# Reshaping a nanobody against PRTRC system protein E

The surface this nanobody covers spans several strands of its target, along with neighbouring loops and helices, and mixes hydrophobic side chains with charged ones. The target is PRTRC system protein E from Burkholderiales, or possibly one domain of it. All structures and binding effects here are computed, not measured.

Target sequence: MSKITVPMVEVTVRRDANTITPVAVPPYELTMLRQMFGKENVNGDKVVGHIEVDPAGEHERLSAKYGAQKVVKVYGDDGGERLQEMVEKAAVKAKEPTKAEKAAAEKAAKEAEEAARKAAEAAAQ

Starting nanobody: QVQLQESGGGLVQAGGSLRLSCAASGRIRRINGMGWYRQAPGKERELVATITDEGETDYADSVRGRFTIARDNAKNTVYLQMNSLNPEDTAVYYCNAILTLEGTSFYFLYWGQGTQVTVSS

Modelled complex:
């Protein structure tokens, strides 16, 4: 398993004259949205989160979402090779945490666990 | 439907600490990522911290070392521990989640309604 971290970007998609909806997708999926709706109808680029993806698995996910024929038309009839490269290029490099950051994360996890334990004790009474 | 419920905001003096919580509920197959964002008056909303379902974190430079995001996967809850607060941290803080629902390969984005954090000098 070779998952990587990619950003999720929020854009608005004008689907018709009266329908504009927000969507959040990885950057490489914007290519599909622009082909489907036109560049002028897909606006924005705000990062709204991060997720883990398997680059080799994104072709299958997009095929299930948009249909295999559209994915081939947009990304090429190459078994997903081009799309996998686009996914890998979207990767966000993890910054190694400092000792202080590791200690703070450990402390925060302990505090969350203690809060959960106290809530469970209160519910039992 | 999916609901994000935030808590923990409030008024605090500079140098103090707060802990924000955000719990996700609903018919959720997987929460792929959660995060905290903030928006001060007259400014654009900015990323504060994110965490993935494999525990990878990211922080804005302005909060790195002072804020810590942590996740309790068993409860679909994310926390933001905010230490060494200063007046520039004053903002409405929003939780979000990127998730999948049962029966689909779609990613959905949900936002909480926000919680005010005010740091007095």
């Amino acid at each position: 398993m070779s998952k990587i971290t990619v950003p999720m970007v929020e854009v608005t998609v004008r689907r018709d004259a009266n329908t504009i909806t927000p969507v959040a997708v990885p950057p490489y999926e914007l290519t599909m949205l622009r082909q489907m709706f036109g560049k002028e109808n897909v606006n924005g680029d705000k990062v709204v989160g991060h997720i883990e993806v398997d680059p080799a698995g994104e072709h299958e996910r997009l095929s299930a979402k948009y249909g295999a024929q559209k994915v081939v038309k947009v990304y090429g009839d190459d078994g997903g090779e081009r799309l996998q490269e686009m996914v890998e290029k979207a990767a966000v490099k993890a910054k190694e945490p400092t000792k202080a950051e590791k200690a703070a994360a450990e402390k925060a996890a302990k505090e969350a666990e203690e809060a959960a334990r106290k809530a469970a004790e209160a519910a039992a009474q | 439907q999916v609901q994000l419920q935030e808590s923990g905001g409030g008024l605090v003096q500079a140098g103090g600490s707060l802990r924000l919580s955000c719990a996700a509920s609903g018919r959720i197959r997987r929460i792929n990522g959660m995060g905290w964002y903030r928006q001060a008056p007259g400014k654009e909303r900015e990323l504060v911290a994110t965490i993935t379902d494999e525990g990878e974190t990211d922080y804005a430079d302005s909060v790195r070392g002072r804020f810590t995001i942590a996740r309790d996967n068993a409860k679909n809850t994310v926390y933001l521990q905010m230490n060494s607060l200063n007046p520039e941290d004053t903002a409405v803080y929003y939780c979000n989640a990127i998730l999948t629902l049962e029966g689909t390969s779609f990613y959905f984005l949900y936002w909480g309604q926000g919680t005010q954090v005010t740091v007095s000098s």

Numbering is sequential along each chain and follows no antibody scheme. Every substitution is in the binder, and each mutant is compared with the parent, the best design so far.

## Mutant 1

Do threonine 50 to isoleucine, glutamate 54 to arginine, tyrosine 107 to lysine and leucine 109 to alanine make the association less stable? Thr50 hydrogen-bonds to target His50, and Glu54 forms a salt bridge with target Lys3. Tyr107 lies against the target's Met8, Ile51 and Arg61, and Leu109 against its Ala24 and Val48.

Result: Yes, predicted stability falls sharply, and the parent stays. No reliable binding arrangement emerges. Lost hydrophobic bulk and hydrogen bonding may both contribute.

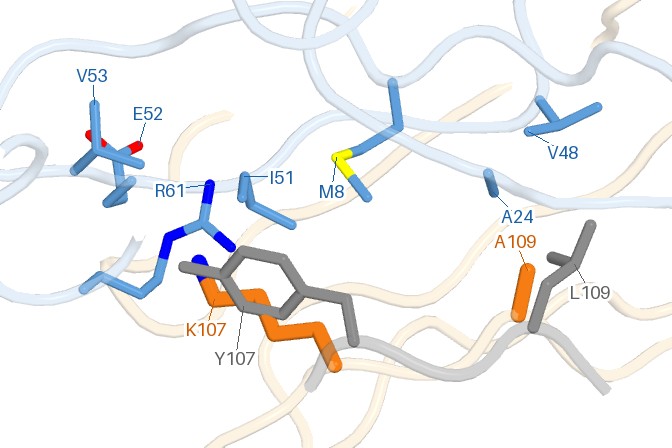
Tyrosine 107 to lysine and leucine 109 to alanine, overlaid on the parent's pose near target Met8, Val48 and Ile51, with old side chains gray, new ones orange and target residues blue. Throughout, dashed lines are the polar contacts of just the one model drawn; some don't hold up in repeat predictions, and the text doesn't count them.

## Mutant 2

How does predicted affinity change with glutamate 56 to threonine? In CDR2, Glu56 only grazes target Thr5, Glu52 and Ala94.

Result: Predicted affinity rises, and this mutant becomes the parent. Thr56 hydrogen-bonds to target Glu52. A neutral hydroxyl probably suits that acidic neighbour better than another negative charge.

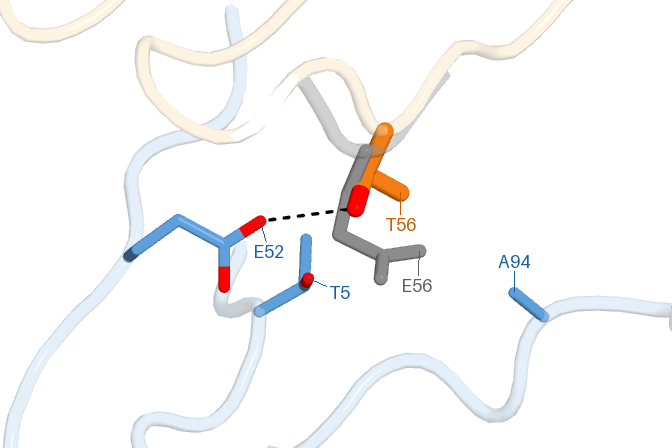
Glutamate 56 to threonine, with target Thr5, Glu52 and Ala94.

## Mutant 3

What binding outcome is expected from serine 105 to glutamine? This CDR3 serine just brushes target Arg61.

Result: Likely comparable to the parent, which is retained. Gln105 finds no lasting partner. Contacts appear elsewhere, including a salt bridge from binder Glu44 to target Lys46, without a net benefit.

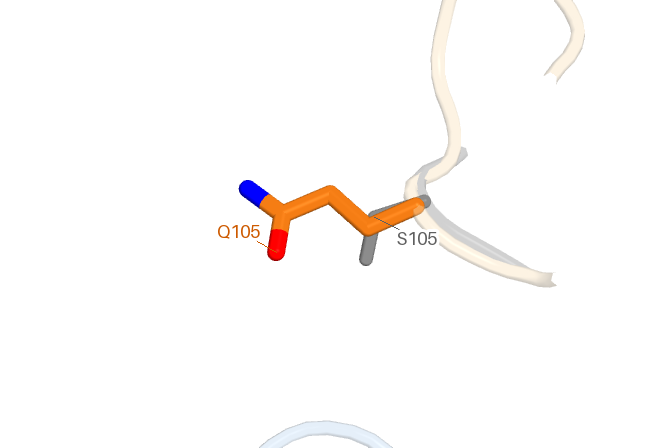
Serine 105 to glutamine, with no target residue close enough to draw.

## Mutant 4

Is phenylalanine 106 to glutamate harmful or helpful to the complex? Phe106, in CDR3, rests against target Lys65.

Result: Neither; it is predicted to be roughly neutral and is set aside. Glu106 also rests against Lys65, without a salt bridge, so the aromatic ring seems dispensable.

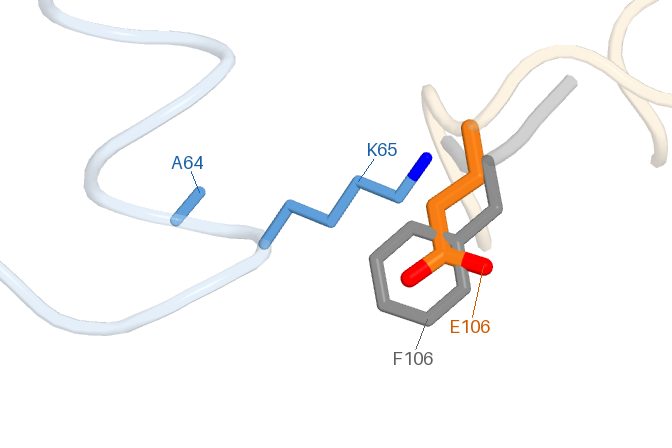
Phenylalanine 106 to glutamate, with target Ala64 and Lys65.

## Mutant 5

For binding, is threonine 100 to arginine with phenylalanine 106 to glutamate an upgrade or a downgrade? Thr100, in CDR3, has no stable target contact, while Phe106 touches target Lys65.

Result: A predicted upgrade, and both substitutions carry forward. Glu106 keeps the Lys65 contact, and Arg100 lies against target Arg61 despite their like charges. Binder Ser105 now meets target Arg61 and Ala64, with a backbone hydrogen bond to the former. Since Glu106 alone was neutral, Arg100 probably makes the difference, though it may need Glu106 alongside.

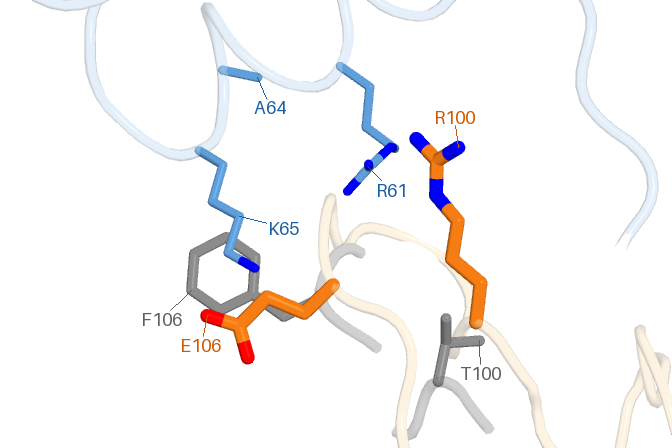
Threonine 100 to arginine and phenylalanine 106 to glutamate, with target Arg61, Ala64 and Lys65.

## Mutant 6

Do glycine 33 to histidine and tyrosine 107 to methionine destabilize the association? Gly33, in CDR1, skims target His50, and Tyr107 spans target Met8, Ile51 and Arg61.

Result: Yes, the modelled association is far less stable, so the parent stands. Met107 keeps only Ile51. His33 presses on target Gly49 and His50 and bonds to the His50 backbone, but binder Tyr37 and Thr50 lose their hydrogen bonds to that stretch. Crowding, the missing ring or both could be responsible.

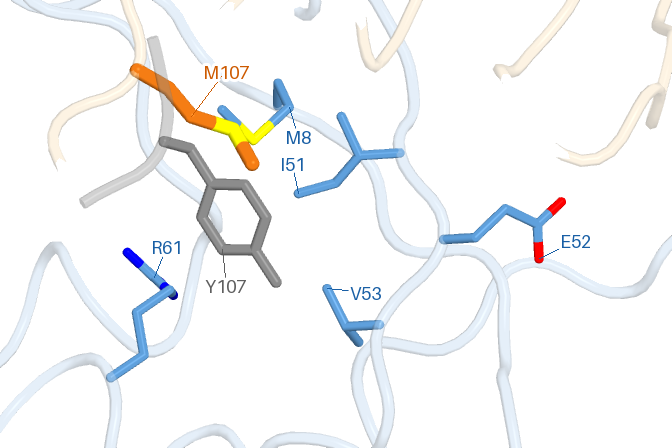
Tyrosine 107 to methionine, with target Met8, Ile51 and Arg61.

## Mutant 7

What happens to predicted affinity with arginine 30 to serine, aspartate 53 to serine, threonine 56 to glutamate and serine 105 to tyrosine? Arg30 sits near the like-charged target Lys3, and Asp53 grazes target Glu52. Thr56 bonds to that glutamate, while Ser105 contacts target Arg61, Ala64 and Lys65.

Result: Predicted affinity falls steeply, and the mutant is dropped. Neither new serine holds a contact, and Tyr105 retains only Ala64. Glu56 puts negative charge back beside Glu52, undoing an earlier gain, which plausibly explains part of the loss.

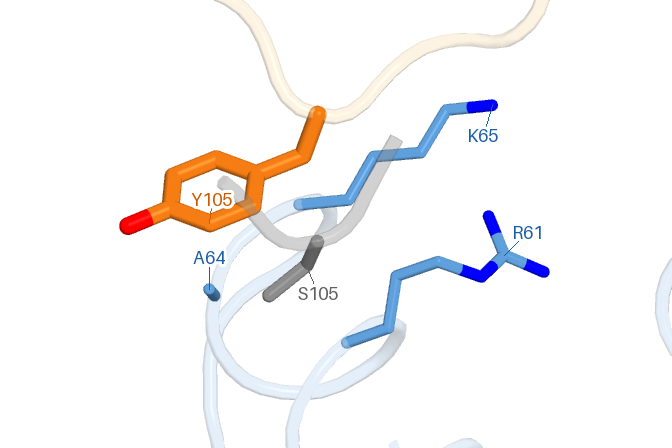
Serine 105 to tyrosine, with target Arg61, Ala64 and Lys65.

## Mutant 8

How is binding expected to fare with threonine 50 to serine, threonine 57 to arginine, asparagine 96 to tryptophan and tyrosine 107 to asparagine? Thr50 bonds to target His50, and Asn96 to the backbone of target Val48. Thr57 brushes target Lys95 and Pro97, while Tyr107 covers target Met8, Ile51 and Arg61.

Result: Likely severely impaired relative to the parent, which remains. The mutant has no dependable modelled placement. Tryptophan may be too bulky for the asparagine's site, and Asn107 offers little hydrophobic surface, but neither is tested alone.

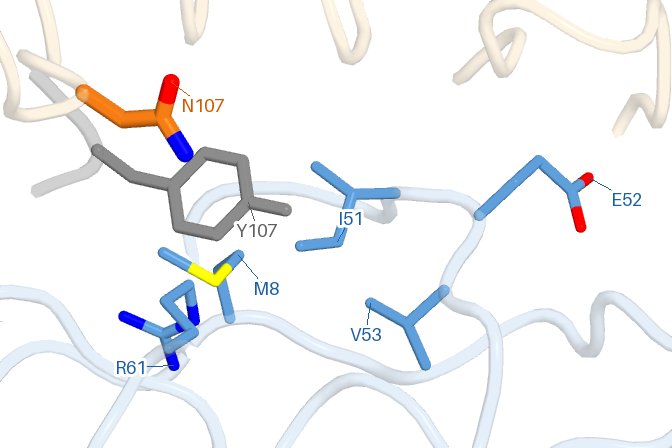
Tyrosine 107 to asparagine, overlaid on the parent's pose near target Met8, Ile51 and Arg61.

## Mutant 9

Are glutamate 54 to arginine and serine 105 to asparagine harmful or helpful? Glu54 lies against the like-charged target Glu52, and Ser105 bonds through its backbone to target Arg61.

Result: Neither; the pair is computed to be roughly neutral and is not kept. Arg54 forms a salt bridge with Glu52 and a hydrogen bond to the backbone of target Lys3, while Asn105 preserves the Arg61 bond. The contacts do not explain why better charge pairing brings no gain.

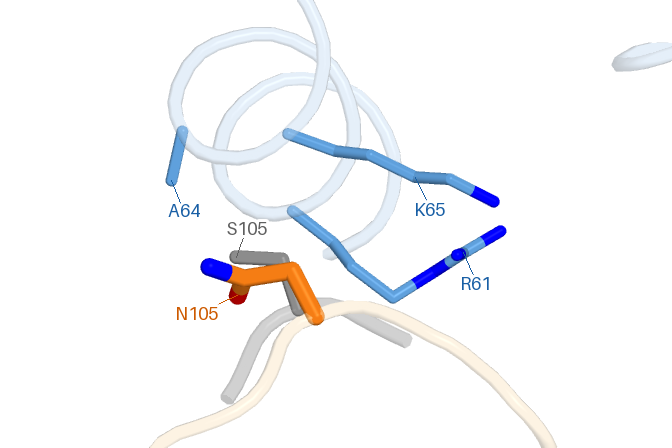
Serine 105 to asparagine, with target Arg61, Ala64 and Lys65.

## Mutant 10

Is isoleucine 98 to methionine with arginine 100 to tyrosine an upgrade or a downgrade? In CDR3, Ile98 nestles against target Met8, Gly49 and Ile51, and Arg100 against target Arg61.

Result: A large predicted downgrade, leaving the parent in place. No trustworthy complex is modelled. Flexible methionine may fit less well than a branched side chain, or losing Arg100 may unsettle the loop.

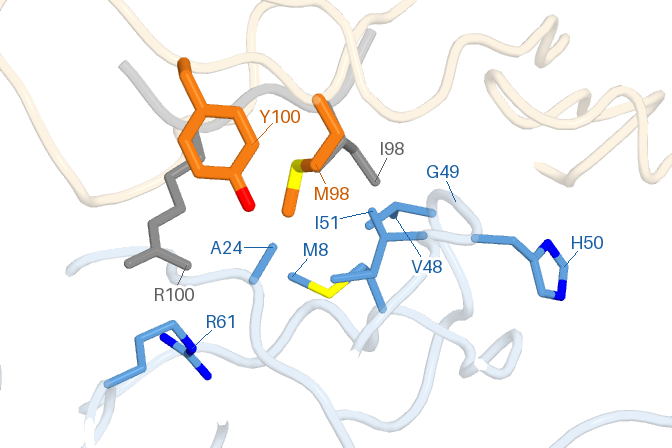
Isoleucine 98 to methionine and arginine 100 to tyrosine, with target Met8, Gly49, Ile51 and Arg61.

## Mutant 11

Do arginine 30 to serine, threonine 56 to glutamate, arginine 100 to threonine and serine 105 to arginine make the association less stable? Arg30 is near target Lys3, Thr56 bonds to target Glu52, and both Arg100 and Ser105 touch target Arg61.

Result: Yes, predicted stability is much lower, and the parent stays. Ser30 and Thr100 have no persistent contacts, while Glu56 and Arg105 make only glancing ones. Reversing substitutions from both earlier gains probably accounts for much of this.

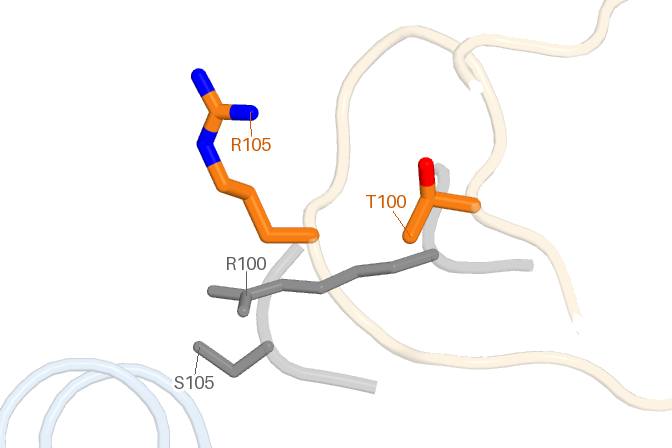
Serine 105 to arginine and arginine 100 to threonine, with the parent overlaid on the new pose and no target residue close enough to draw.

## Mutant 12

How does predicted affinity respond to leucine 109 to phenylalanine? Leu109, in CDR3, sits against target Ala24 and Val48.

Result: Predicted affinity falls sharply, so leucine stays. Phe109 reaches target Glu10, Pro22, Val23 and Ala24 but leaves Val48. Elsewhere, binder Arg100 and Ser105 stop packing against target Arg61, and binder Asp58 loses target His50. The larger ring seems to shift the fit across the interface.

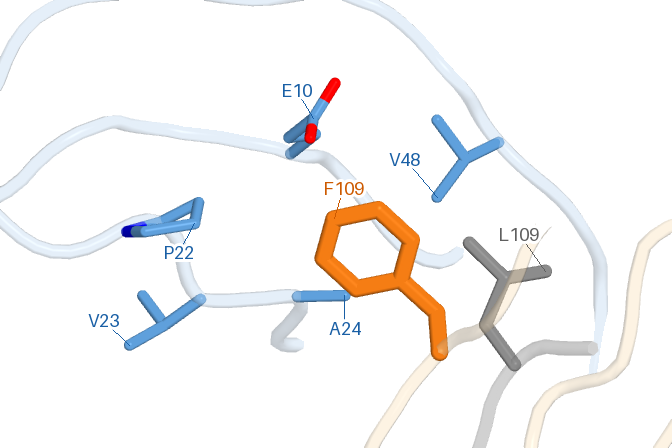
Leucine 109 to phenylalanine, with target Glu10, Pro22, Val23, Ala24 and Val48.

## Mutant 13

What is expected from serine 105 to glutamine in the present parent? Ser105 now touches target Arg61, Ala64 and Lys65, with a backbone hydrogen bond to Arg61.

Result: Likely comparable to the parent, which is kept. Gln105 preserves all these contacts. A bond made by the backbone can survive a side-chain swap, which may explain the tolerance.

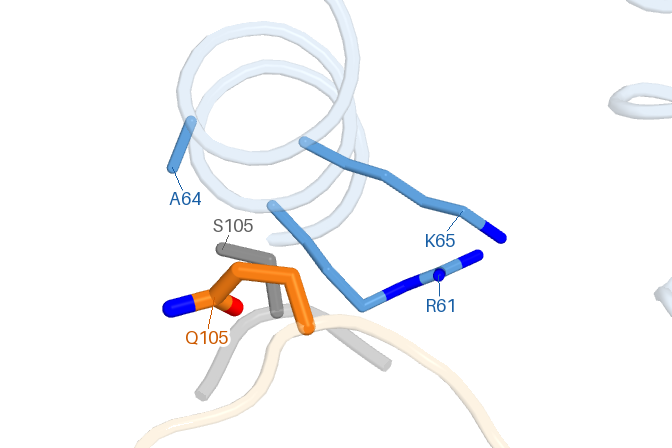
Serine 105 to glutamine, with target Arg61, Ala64 and Lys65.

## Mutant 14

Is threonine 57 to glutamate harmful or helpful? Thr57, in CDR2, makes only slight contact with target Lys95 and Pro97.

Result: Neither; the predicted effect is roughly neutral, and threonine stays. Glu57 settles on no partner, not even the lysine, suggesting a peripheral position.

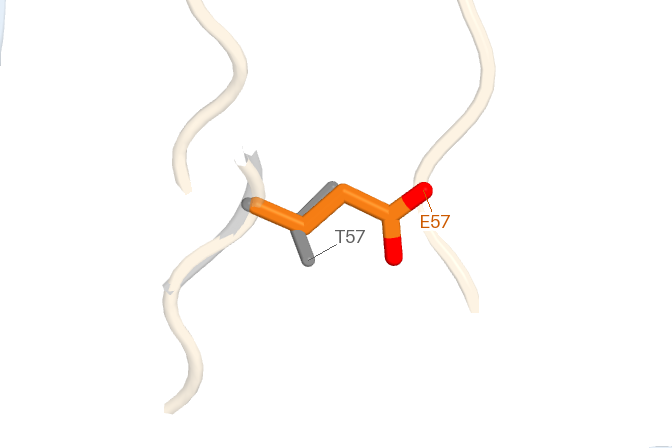
Threonine 57 to glutamate, with the parent overlaid on the new pose and no target residue close enough to draw.

## Mutant 15

Is glutamate 54 to lysine with threonine 57 to valine an upgrade or a downgrade? Glu54 touches target Glu52, and Thr57 skims target Lys95 and Pro97.

Result: Neither; it is a predicted sideways move and is not adopted. Lys54 lies against Glu52 without a salt bridge, and Val57 holds no contact. Binder position 54 neighbours both target Lys3 and Glu52, so either charge may be a compromise.

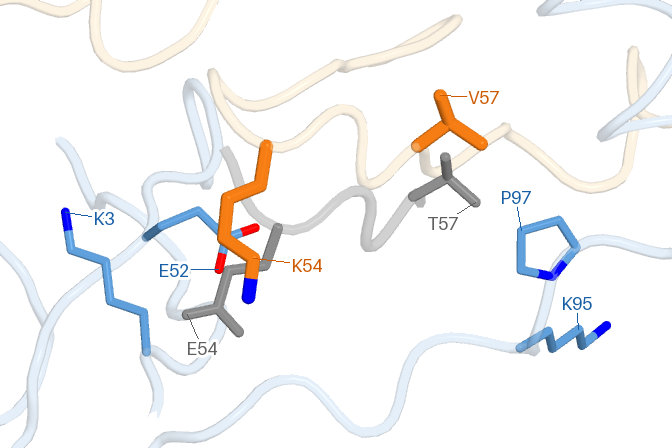
Glutamate 54 to lysine and threonine 57 to valine, with target Lys3, Glu52, Lys95 and Pro97.

## Mutant 16

Do glycine 33 to serine, aspartate 58 to asparagine, isoleucine 98 to leucine and leucine 101 to phenylalanine destabilize the association? Gly33 grazes target His50, and Asp58 rests against it. Ile98 contacts target Met8, Gly49 and Ile51, while Leu101 has no regular partner.

Result: No, the association is predicted to become more stable, and all the substitutions are kept. Ser33 hydrogen-bonds to the His50 backbone, Asn58 stays against His50, Leu98 retains Met8 and Gly49, and Phe101 remains unengaged. Serine may supply a bond without histidine's bulk, but no substitution can be credited individually.

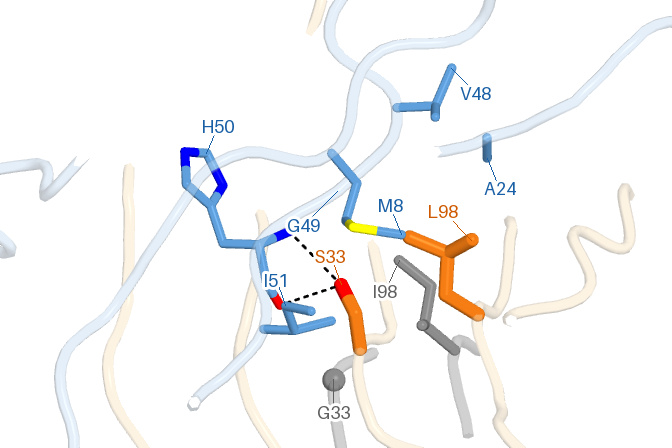
Isoleucine 98 to leucine and glycine 33 to serine, with target Met8, Gly49, His50 and Ile51.

## What this target wants from a binder

Mutant 16 is the best design overall, with a confidently modelled interface and far better predicted binding than the starting nanobody. It carries Ser33, Thr56, Asn58, Leu98, Arg100, Phe101 and Glu106.

Final nanobody: QVQLQESGGGLVQAGGSLRLSCAASGRIRRINSMGWYRQAPGKERELVATITDEGTTNYADSVRGRFTIARDNAKNTVYLQMNSLNPEDTAVYYCNALLRFEGTSEYFLYWGQGTQVTVSS

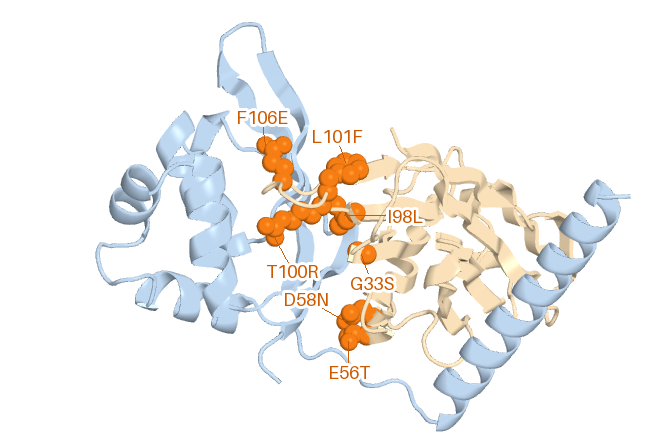
The final complex, with the target pale blue, the binder pale orange and side chains that differ from the start as orange spheres.

The predictions favor hydrogen bonding along the target stretch from Val48 to Glu52. Binder Tyr37, Asn96 and Ser33 reach its backbone, Thr50 pairs with His50, and Thr52 and Thr56 offer hydroxyls to Glu52.

They also favor keeping the hydrophobic fit of CDR3: a branched side chain at binder position 98, leucine at 109 against target Val48, and tyrosine at 107 across target Met8, Ile51 and Arg61. Every mutant replacing that tyrosine fares much worse, though always with other substitutions present. Arg100, paired with Glu106, suits the target helix bearing Arg61 and Lys65. Binder position 54 appears to accept either charge, 57 takes glutamate or valine, and 105 takes serine, asparagine or glutamine.

The predictions most clearly disfavor glutamate at binder position 56 and phenylalanine at 109. Bulky side chains at 33 and 96 also warrant caution, although that evidence comes only from combined substitutions.